# Reading the interface of a minibinder and a GST N-terminal domain-containing protein

A glutamate sits on a strand of the target, holding a negative charge among aromatic and aliphatic side chains. The target is a GST N-terminal domain-containing protein from Alphaproteobacteria, and facing it is a minibinder of 88 residues. Every structure and binding outcome here is a model's prediction, and none comes from an assay.

The target sequence: MTETPFAPVLFLKAGCPFCMKVRLFLLEAGQLDGVVLREFAPGTEEETEIRGLLGPVVETVTFPAAELTPGSFTTESDAIVAHFAARAGVEPAALPTYQSYLNGVFKNLGALYRENMDLKKRLPPA

The starting binder: MKYINKKKKPIKGKKKEIIKILEEALKESKELEKQGIKYIVTLEEYEGEPYAILLPVKNKINKILEKYLKERYPTYTLEEAIEILKKQ

Folding the sequences together gives this model.
Amino acid sequence: MTETPFAPVLFLKAGCPFCMKVRLFLLEAGQLDGVVLREFAPGTEEETEIRGLLGPVVETVTFPAAELTPGSFTTESDAIVAHFAARAGVEPAALPTYQSYLNGVFKNLGALYRENMDLKKRLPPA
Amino acid sequence: MKYINKKKKPIKGKKKEIIKILEEALKESKELEKQGIKYIVTLEEYEGEPYAILLPVKNKINKILEKYLKERYPTYTLEEAIEILKKQ
């Protein structure tokens, strides 16, 4: 019988901007060392294993995902950030590196993604 | 079945309420065992509150989740979990 203290688990997809959002927040807030990371590259057996374990416990398997309290899983990055911010007594708006990512690279990727989707709608069928 | 509809959430609350839910599952468990379904139970305490995860296990279904839970938590049968909670 193992009696280790509970540690939250993060399930992270490589290349996902929302996963980087959570990881960067935790790093800057000094909370990353207290979390177990389960990270995978798309197309790997680790992806299959992680999706298989999450399927029974979340409505839709998306990333980031986390077990934040024993047996309680969530897939919303803002909820994950809010959980750790409250426990650390940290205001996310006060973290300059996190805010720089949100307002810079993260925002720009979102805009490019939306532009790509709009351009694809204008393409004729093959 | 009630447990299928609630498999996404842990059972939490006062110890008596958790025991009641586990005892109801125990009544159902004998019929489910005929179908090759057994329960495992995890028990954890977090911030002074007991948590229980009740997972029905079939050969192929939930095996990956079962492995995950066994790596993180002690697991018990329904009878064992009820006994442990009553002794606390």

That glutamate is the target's E67. In the starting complex, Y68 and R72 of the binder's second helix meet it with a hydrogen bond and a salt bridge, respectively, and Y73 adds a hydrogen bond from the following loop. Earlier in that helix, I64 and L65 lie against a target helix and the loop after it. The binder's strands cover the target's turn at P70 and G71.

Each step edits the baseline, meaning the best design so far, and is judged against it.

## The binder's second helix

What happens when L65F and R72A, both in this helix, are made together? Predicted binding is much weaker. In the baseline, L65 rests against the target's P56 and V57, while R72 pairs with target E67, touches V9 and hydrogen-bonds to the backbone of A7. Alanine cannot supply those polar bonds, and phenylalanine needs more room than leucine. Either could be responsible, but the model cannot place this variant reliably, so there are no new contacts to inspect.

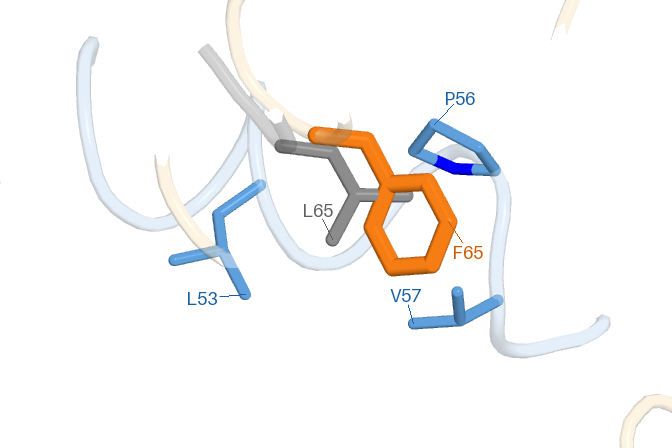
L65F is shown beside target L53, P56 and V57, with the old side chain in gray, the new one in orange and the target's residues in blue. Only one of the repeated predictions is pictured each time, with dashes for its possible hydrogen bonds; the text counts only contacts that most of the models share.

And if L65F comes instead with N62T, in the loop before the helix? The pair weakens predicted binding. The binder's N62 only grazes target P56, so it has little direct contact to lose, yet the complex is again uncertain, even with R72 present. A rigid ring may fit the target's loop less well than leucine does, although a branched threonine could also disturb the approach to the helix.

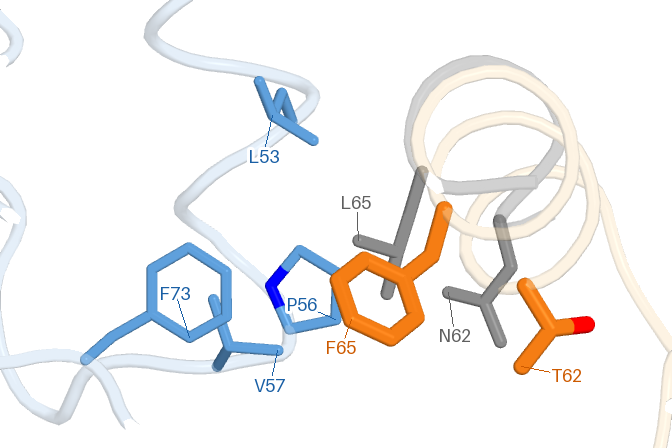
L65F and N62T appear with target L53, P56, V57 and F73.

How does the binder fare with L65D and R72K? It is predicted to bind far more weakly, and no dependable arrangement emerges. Aspartate puts a charge where leucine meets the target's nonpolar proline and valine. Lysine keeps the positive charge at 72 but lacks arginine's broad guanidinium group, which is suited to reaching several acceptors at once. Both are plausible costs, and this step cannot separate them.

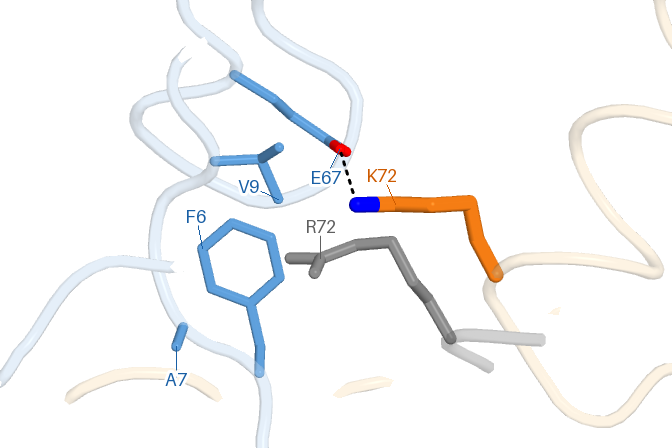
R72K is drawn near target F6, A7, V9 and E67.

What about L65I, together with Y46L on the binder's first strand? Predicted binding comes out weaker. Y46 lays its ring against the target's F6, T69 and P70 and hydrogen-bonds to R87, and leucine has neither the ring nor the hydroxyl. Isoleucine at 65 stays nonpolar but branches closer to the backbone, which helices tend to like less. With the variant's placement unresolved, these remain inferences. The starting design is still the baseline.

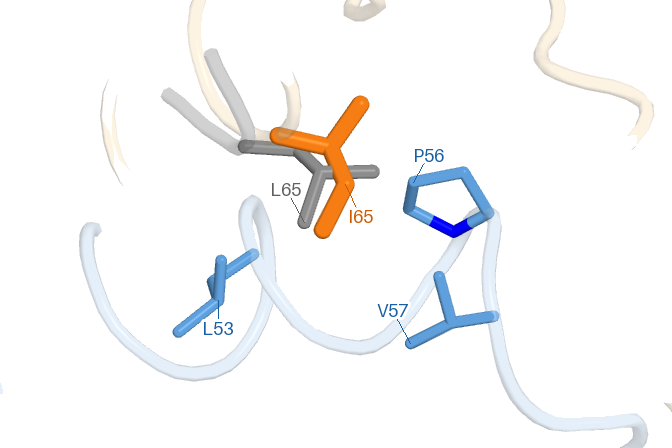
L65I is shown with target L53, P56 and V57.

## The first strand, its loop and the helix's polar contacts

What does E45M, on the binder's first strand, do by itself? It makes predicted binding stronger. The glutamate has no lasting contact, whereas methionine lies along the target's M1, T2 and E3, and its backbone hydrogen-bonds to the backbone of T4. The binder's E47 also gains a backbone hydrogen bond to target E3, and its Y73 meets target F6. Removing a negative charge near E3 while adding a flexible nonpolar chain may help the target's N-terminal tail settle beside the strand. E45M joins the baseline.

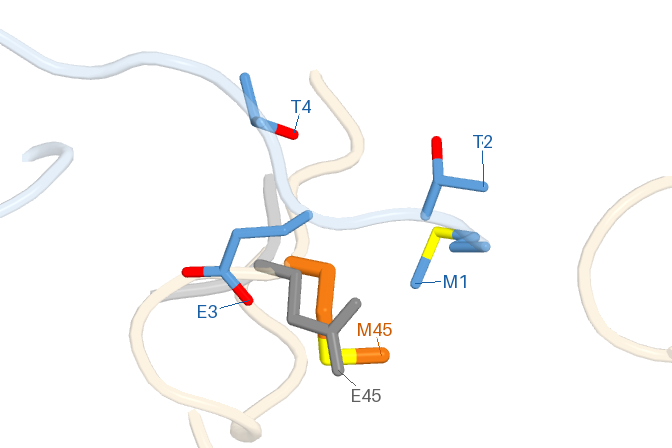
E45M appears alongside target M1, T2, E3 and T4.

Where do I61E, in a binder loop, and Y68K, in the second helix, take the design? Binding is predicted to be much weaker. I61 has no regular partner on the target, but Y68 nestles among target F11, L53, E67 and F73 and hydrogen-bonds to E67. Lysine might seem a natural match for that glutamate, yet it cannot offer a flat ring to the nonpolar neighbors. That is a likely cost, though the model finds no convincing complex and I61E may contribute.

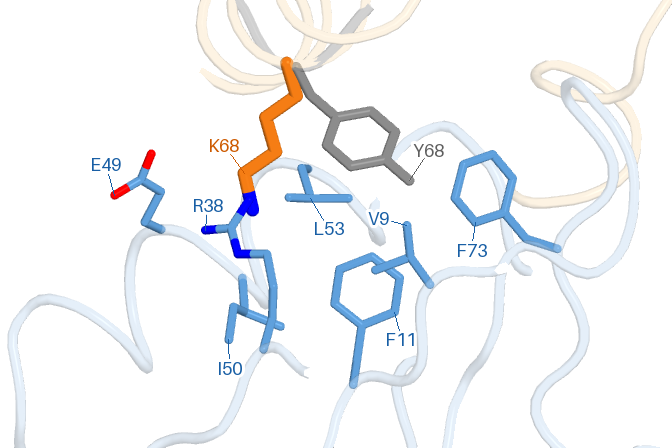
Y68K, with the variant laid onto the earlier design's pose, is shown among target residues including V9, F11, L53 and F73.

What follows from Y46E on the first strand? Predicted binding weakens sharply. Glutamate keeps none of the tyrosine's contacts, and although it could in principle pair with target R87, it does not. The binder shifts: its P10 leaves target G71 and S72, while its I53 meets T69 and its L55 meets V57 and G71. The ring apparently helps set how the binder sits.

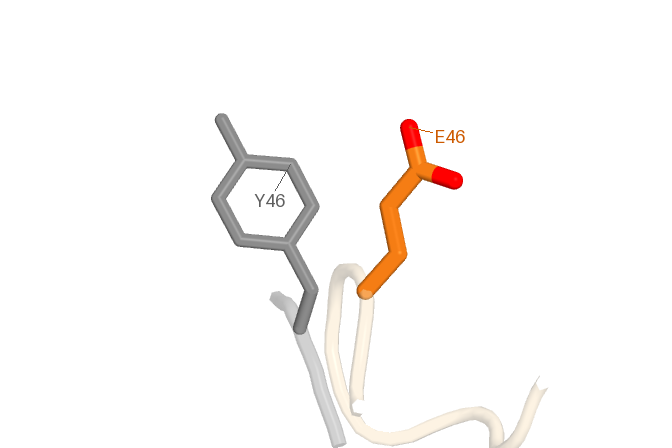
Y46E is shown with the old binder laid onto the new pose and no target residue near enough to draw.

How do the loop edit N5S and the strand edit M45Y work out? Together they give weaker predicted binding. Binder position 5 has no stable contact before or after. Tyrosine at 45 gives up methionine's hold on the target's tail, and the binder's E47 loses its bond to target E3. A bulky ring may keep the tail from lying close, although an indirect effect of N5S cannot be excluded.

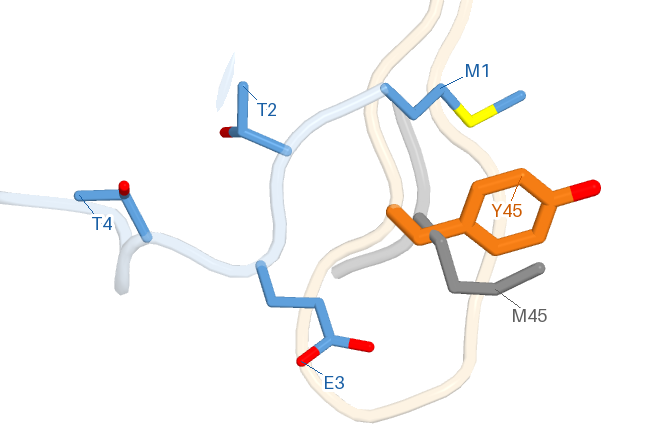
M45Y is drawn with target M1, T2, E3 and T4.

What is the effect of G48N, in the loop after the first strand? The prediction is for weaker binding. Glycine's backbone hydrogen-bonds to target E3. Asparagine loses that bond, and the binder's M45 also comes away from target M1 and T2. Glycine permits backbone angles that are harder for other residues, so this loop may rely on it to receive the tail.

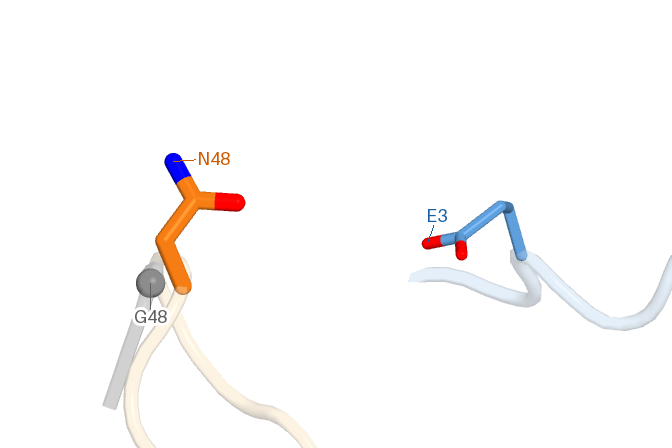
G48N appears with target E3.

Back on the second helix, what does R72M do alone? Predicted binding becomes far weaker, and the model no longer settles on a pose. Methionine is long and flexible, but it cannot reproduce arginine's salt bridge to target E67 or its hydrogen bond to the backbone of A7. This single edit suggests that length is insufficient without the polar tip.

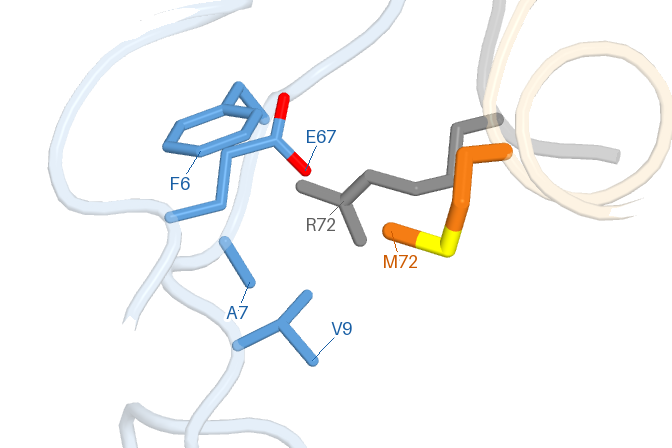
R72M is shown near target F6, A7, V9 and E67.

And M45K, on the first strand? Predicted binding is essentially unchanged. Lysine still lies against target E3 and keeps the backbone pairing with T4, though it lets go of M1 and T2. Set beside glutamate and tyrosine, this suggests that the pairing matters most, and that a long, flexible, non-acidic side chain supports it. The baseline keeps methionine.

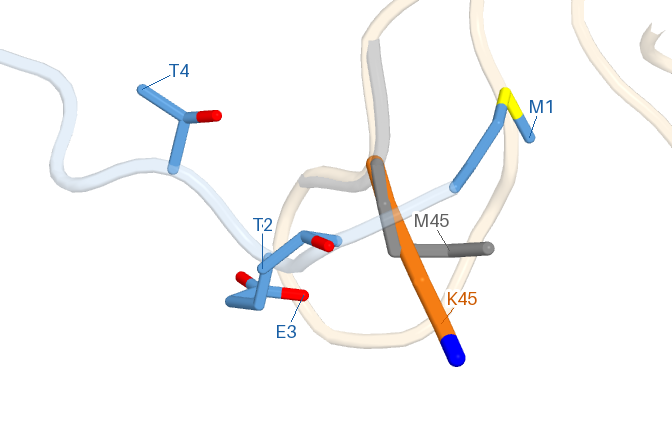
M45K is drawn beside target M1, T2, E3 and T4.

How does the neighboring position respond to Y46T? The result is much weaker predicted binding. Threonine suits strands and retains a hydroxyl, but it makes no persistent contact with the target. The binder moves, its P10 leaving target G71 and S72 and its M45 leaving T2, while its Y73 finds the backbone of G71. As with glutamate, the likely problem is the loss of the ring's reach and surface.

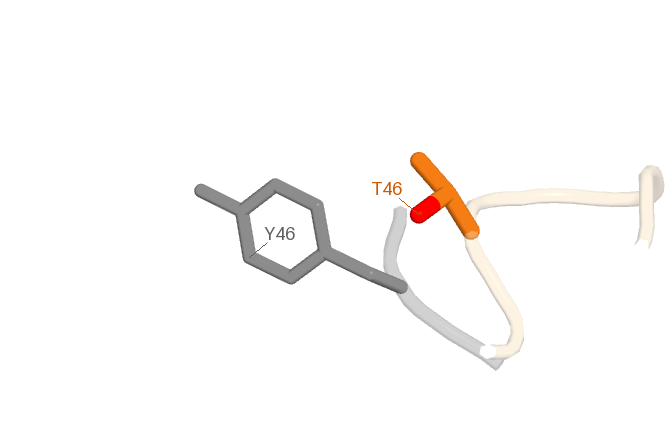
Y46T is shown with the old binder overlaid on the new pose, where no target residue lies close enough to appear.

What does R72N bring to the second helix? Predicted binding is weaker. The complex still forms in the model, but asparagine engages neither target E67 nor A7, and the binder's Y68 loses touch with target F11. A short, neutral amide probably cannot span the gap that arginine does. The contacts do not explain why the penalty is milder than with methionine.

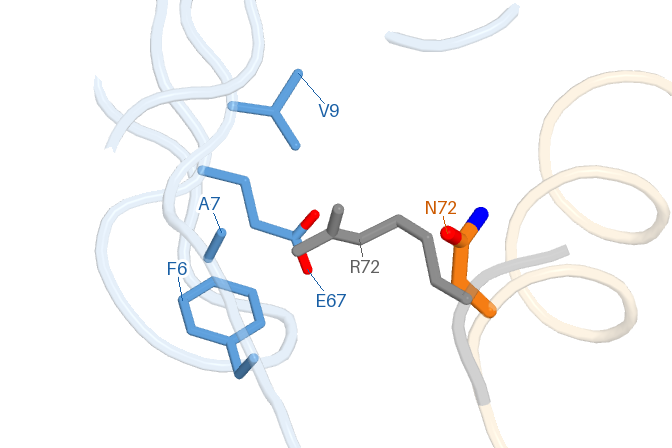
R72N appears with target F6, A7, V9 and E67.

What if the first strand takes both L43F and E44R? This variant is expected to bind more weakly. Locally, little looks amiss: phenylalanine touches target M1 as leucine does, and arginine stays against target P70, reaches F6 and hydrogen-bonds to the backbone of T4. However, the binder's M45 loses its backbone pairing with T4, and its E47 loses the bond to E3. One or both edits seem to draw the tail into a less favorable arrangement.

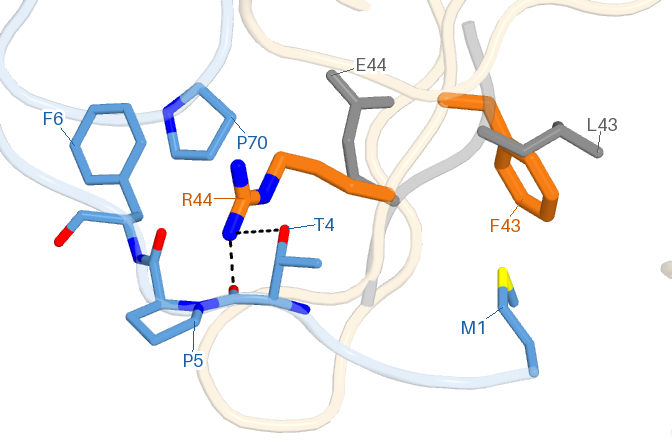
L43F and E44R are shown with target M1, T4, P5, F6 and P70.

How does R72I compare with the baseline? Its predicted binding is far weaker, with no trustworthy placement on the target. Isoleucine has no side-chain charge or donor for target E67 and A7, and its branching is less suited to the helix. This agrees with the other replacements at 72, none of which appears to do arginine's job.

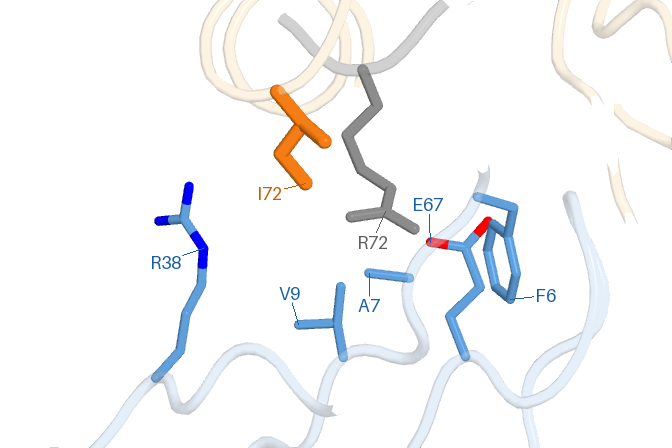
R72I is drawn among target F6, A7, V9, R38 and E67.

## The second strand and the helix-to-helix contact

What comes of the binder edits E49M, on the second strand, and I64N, on the second helix? Predicted binding is much stronger, and both enter the baseline. Their own contacts do not explain the gain. Binder position 49 has no steady partner in either form, and N64 lies against the target's E49, G52 and L53 just as isoleucine does.

The visible change is in a binder loop, where K7 gains hydrogen bonds to the backbone of target G55 and V58, and K8 exchanges its contact with V57 for a backbone pairing with P56. Perhaps asparagine suits a partly polar rim, or methionine subtly adjusts the binder's fold. Neither edit can be credited alone.

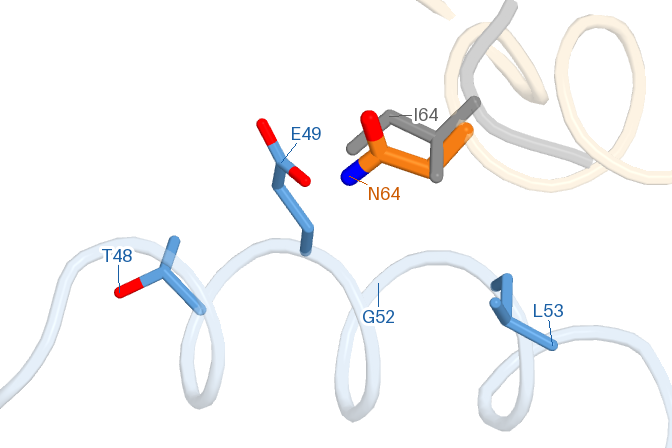
I64N is shown against target T48, E49, G52 and L53.

## What the target asks of a binder

The best design overall carries E45M, E49M and I64N. Its interface is modelled with confidence, and its predicted binding is much stronger than that of the starting design.

Its sequence: MKYINKKKKPIKGKKKEIIKILEEALKESKELEKQGIKYIVTLEMYEGMPYAILLPVKNKINKNLEKYLKERYPTYTLEEAIEILKKQ

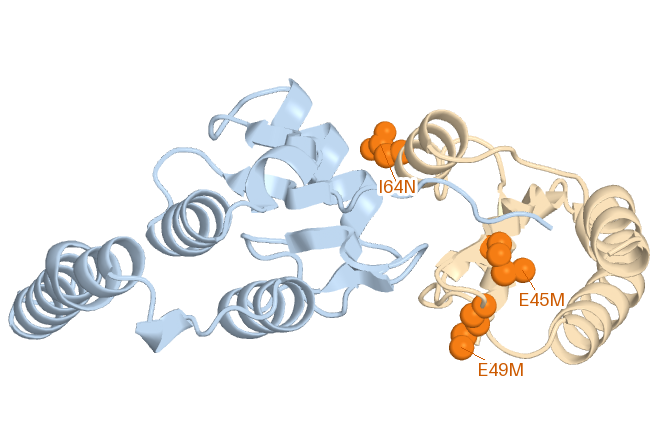
The whole final complex has the target in pale blue and the binder in pale orange, with orange spheres marking the side chains that differ from the start.

The predictions favor a binder that meets target E67 with arginine at 72, flanked by tyrosines at 68 and 73, and that lays tyrosine 46 against target F6, T69 and P70. Single edits support R72 and Y46 directly. The case for Y68, and for leucine 65 against the target's P56 and V57, rests on paired edits, and that for Y73 on contacts alone.

Around this center, the predictions favor backbone hydrogen bonds to the target's loops. Methionine or lysine at binder position 45 and glycine at 48 suit the N-terminal tail, while M49 and N64 together accompany new bonds from the binder's K7 and K8. They disfavor neutral replacements for R72, small or acidic residues at 46, glutamate or tyrosine at 45, and edits that gain local contacts while undoing the backbone pairing with target T4.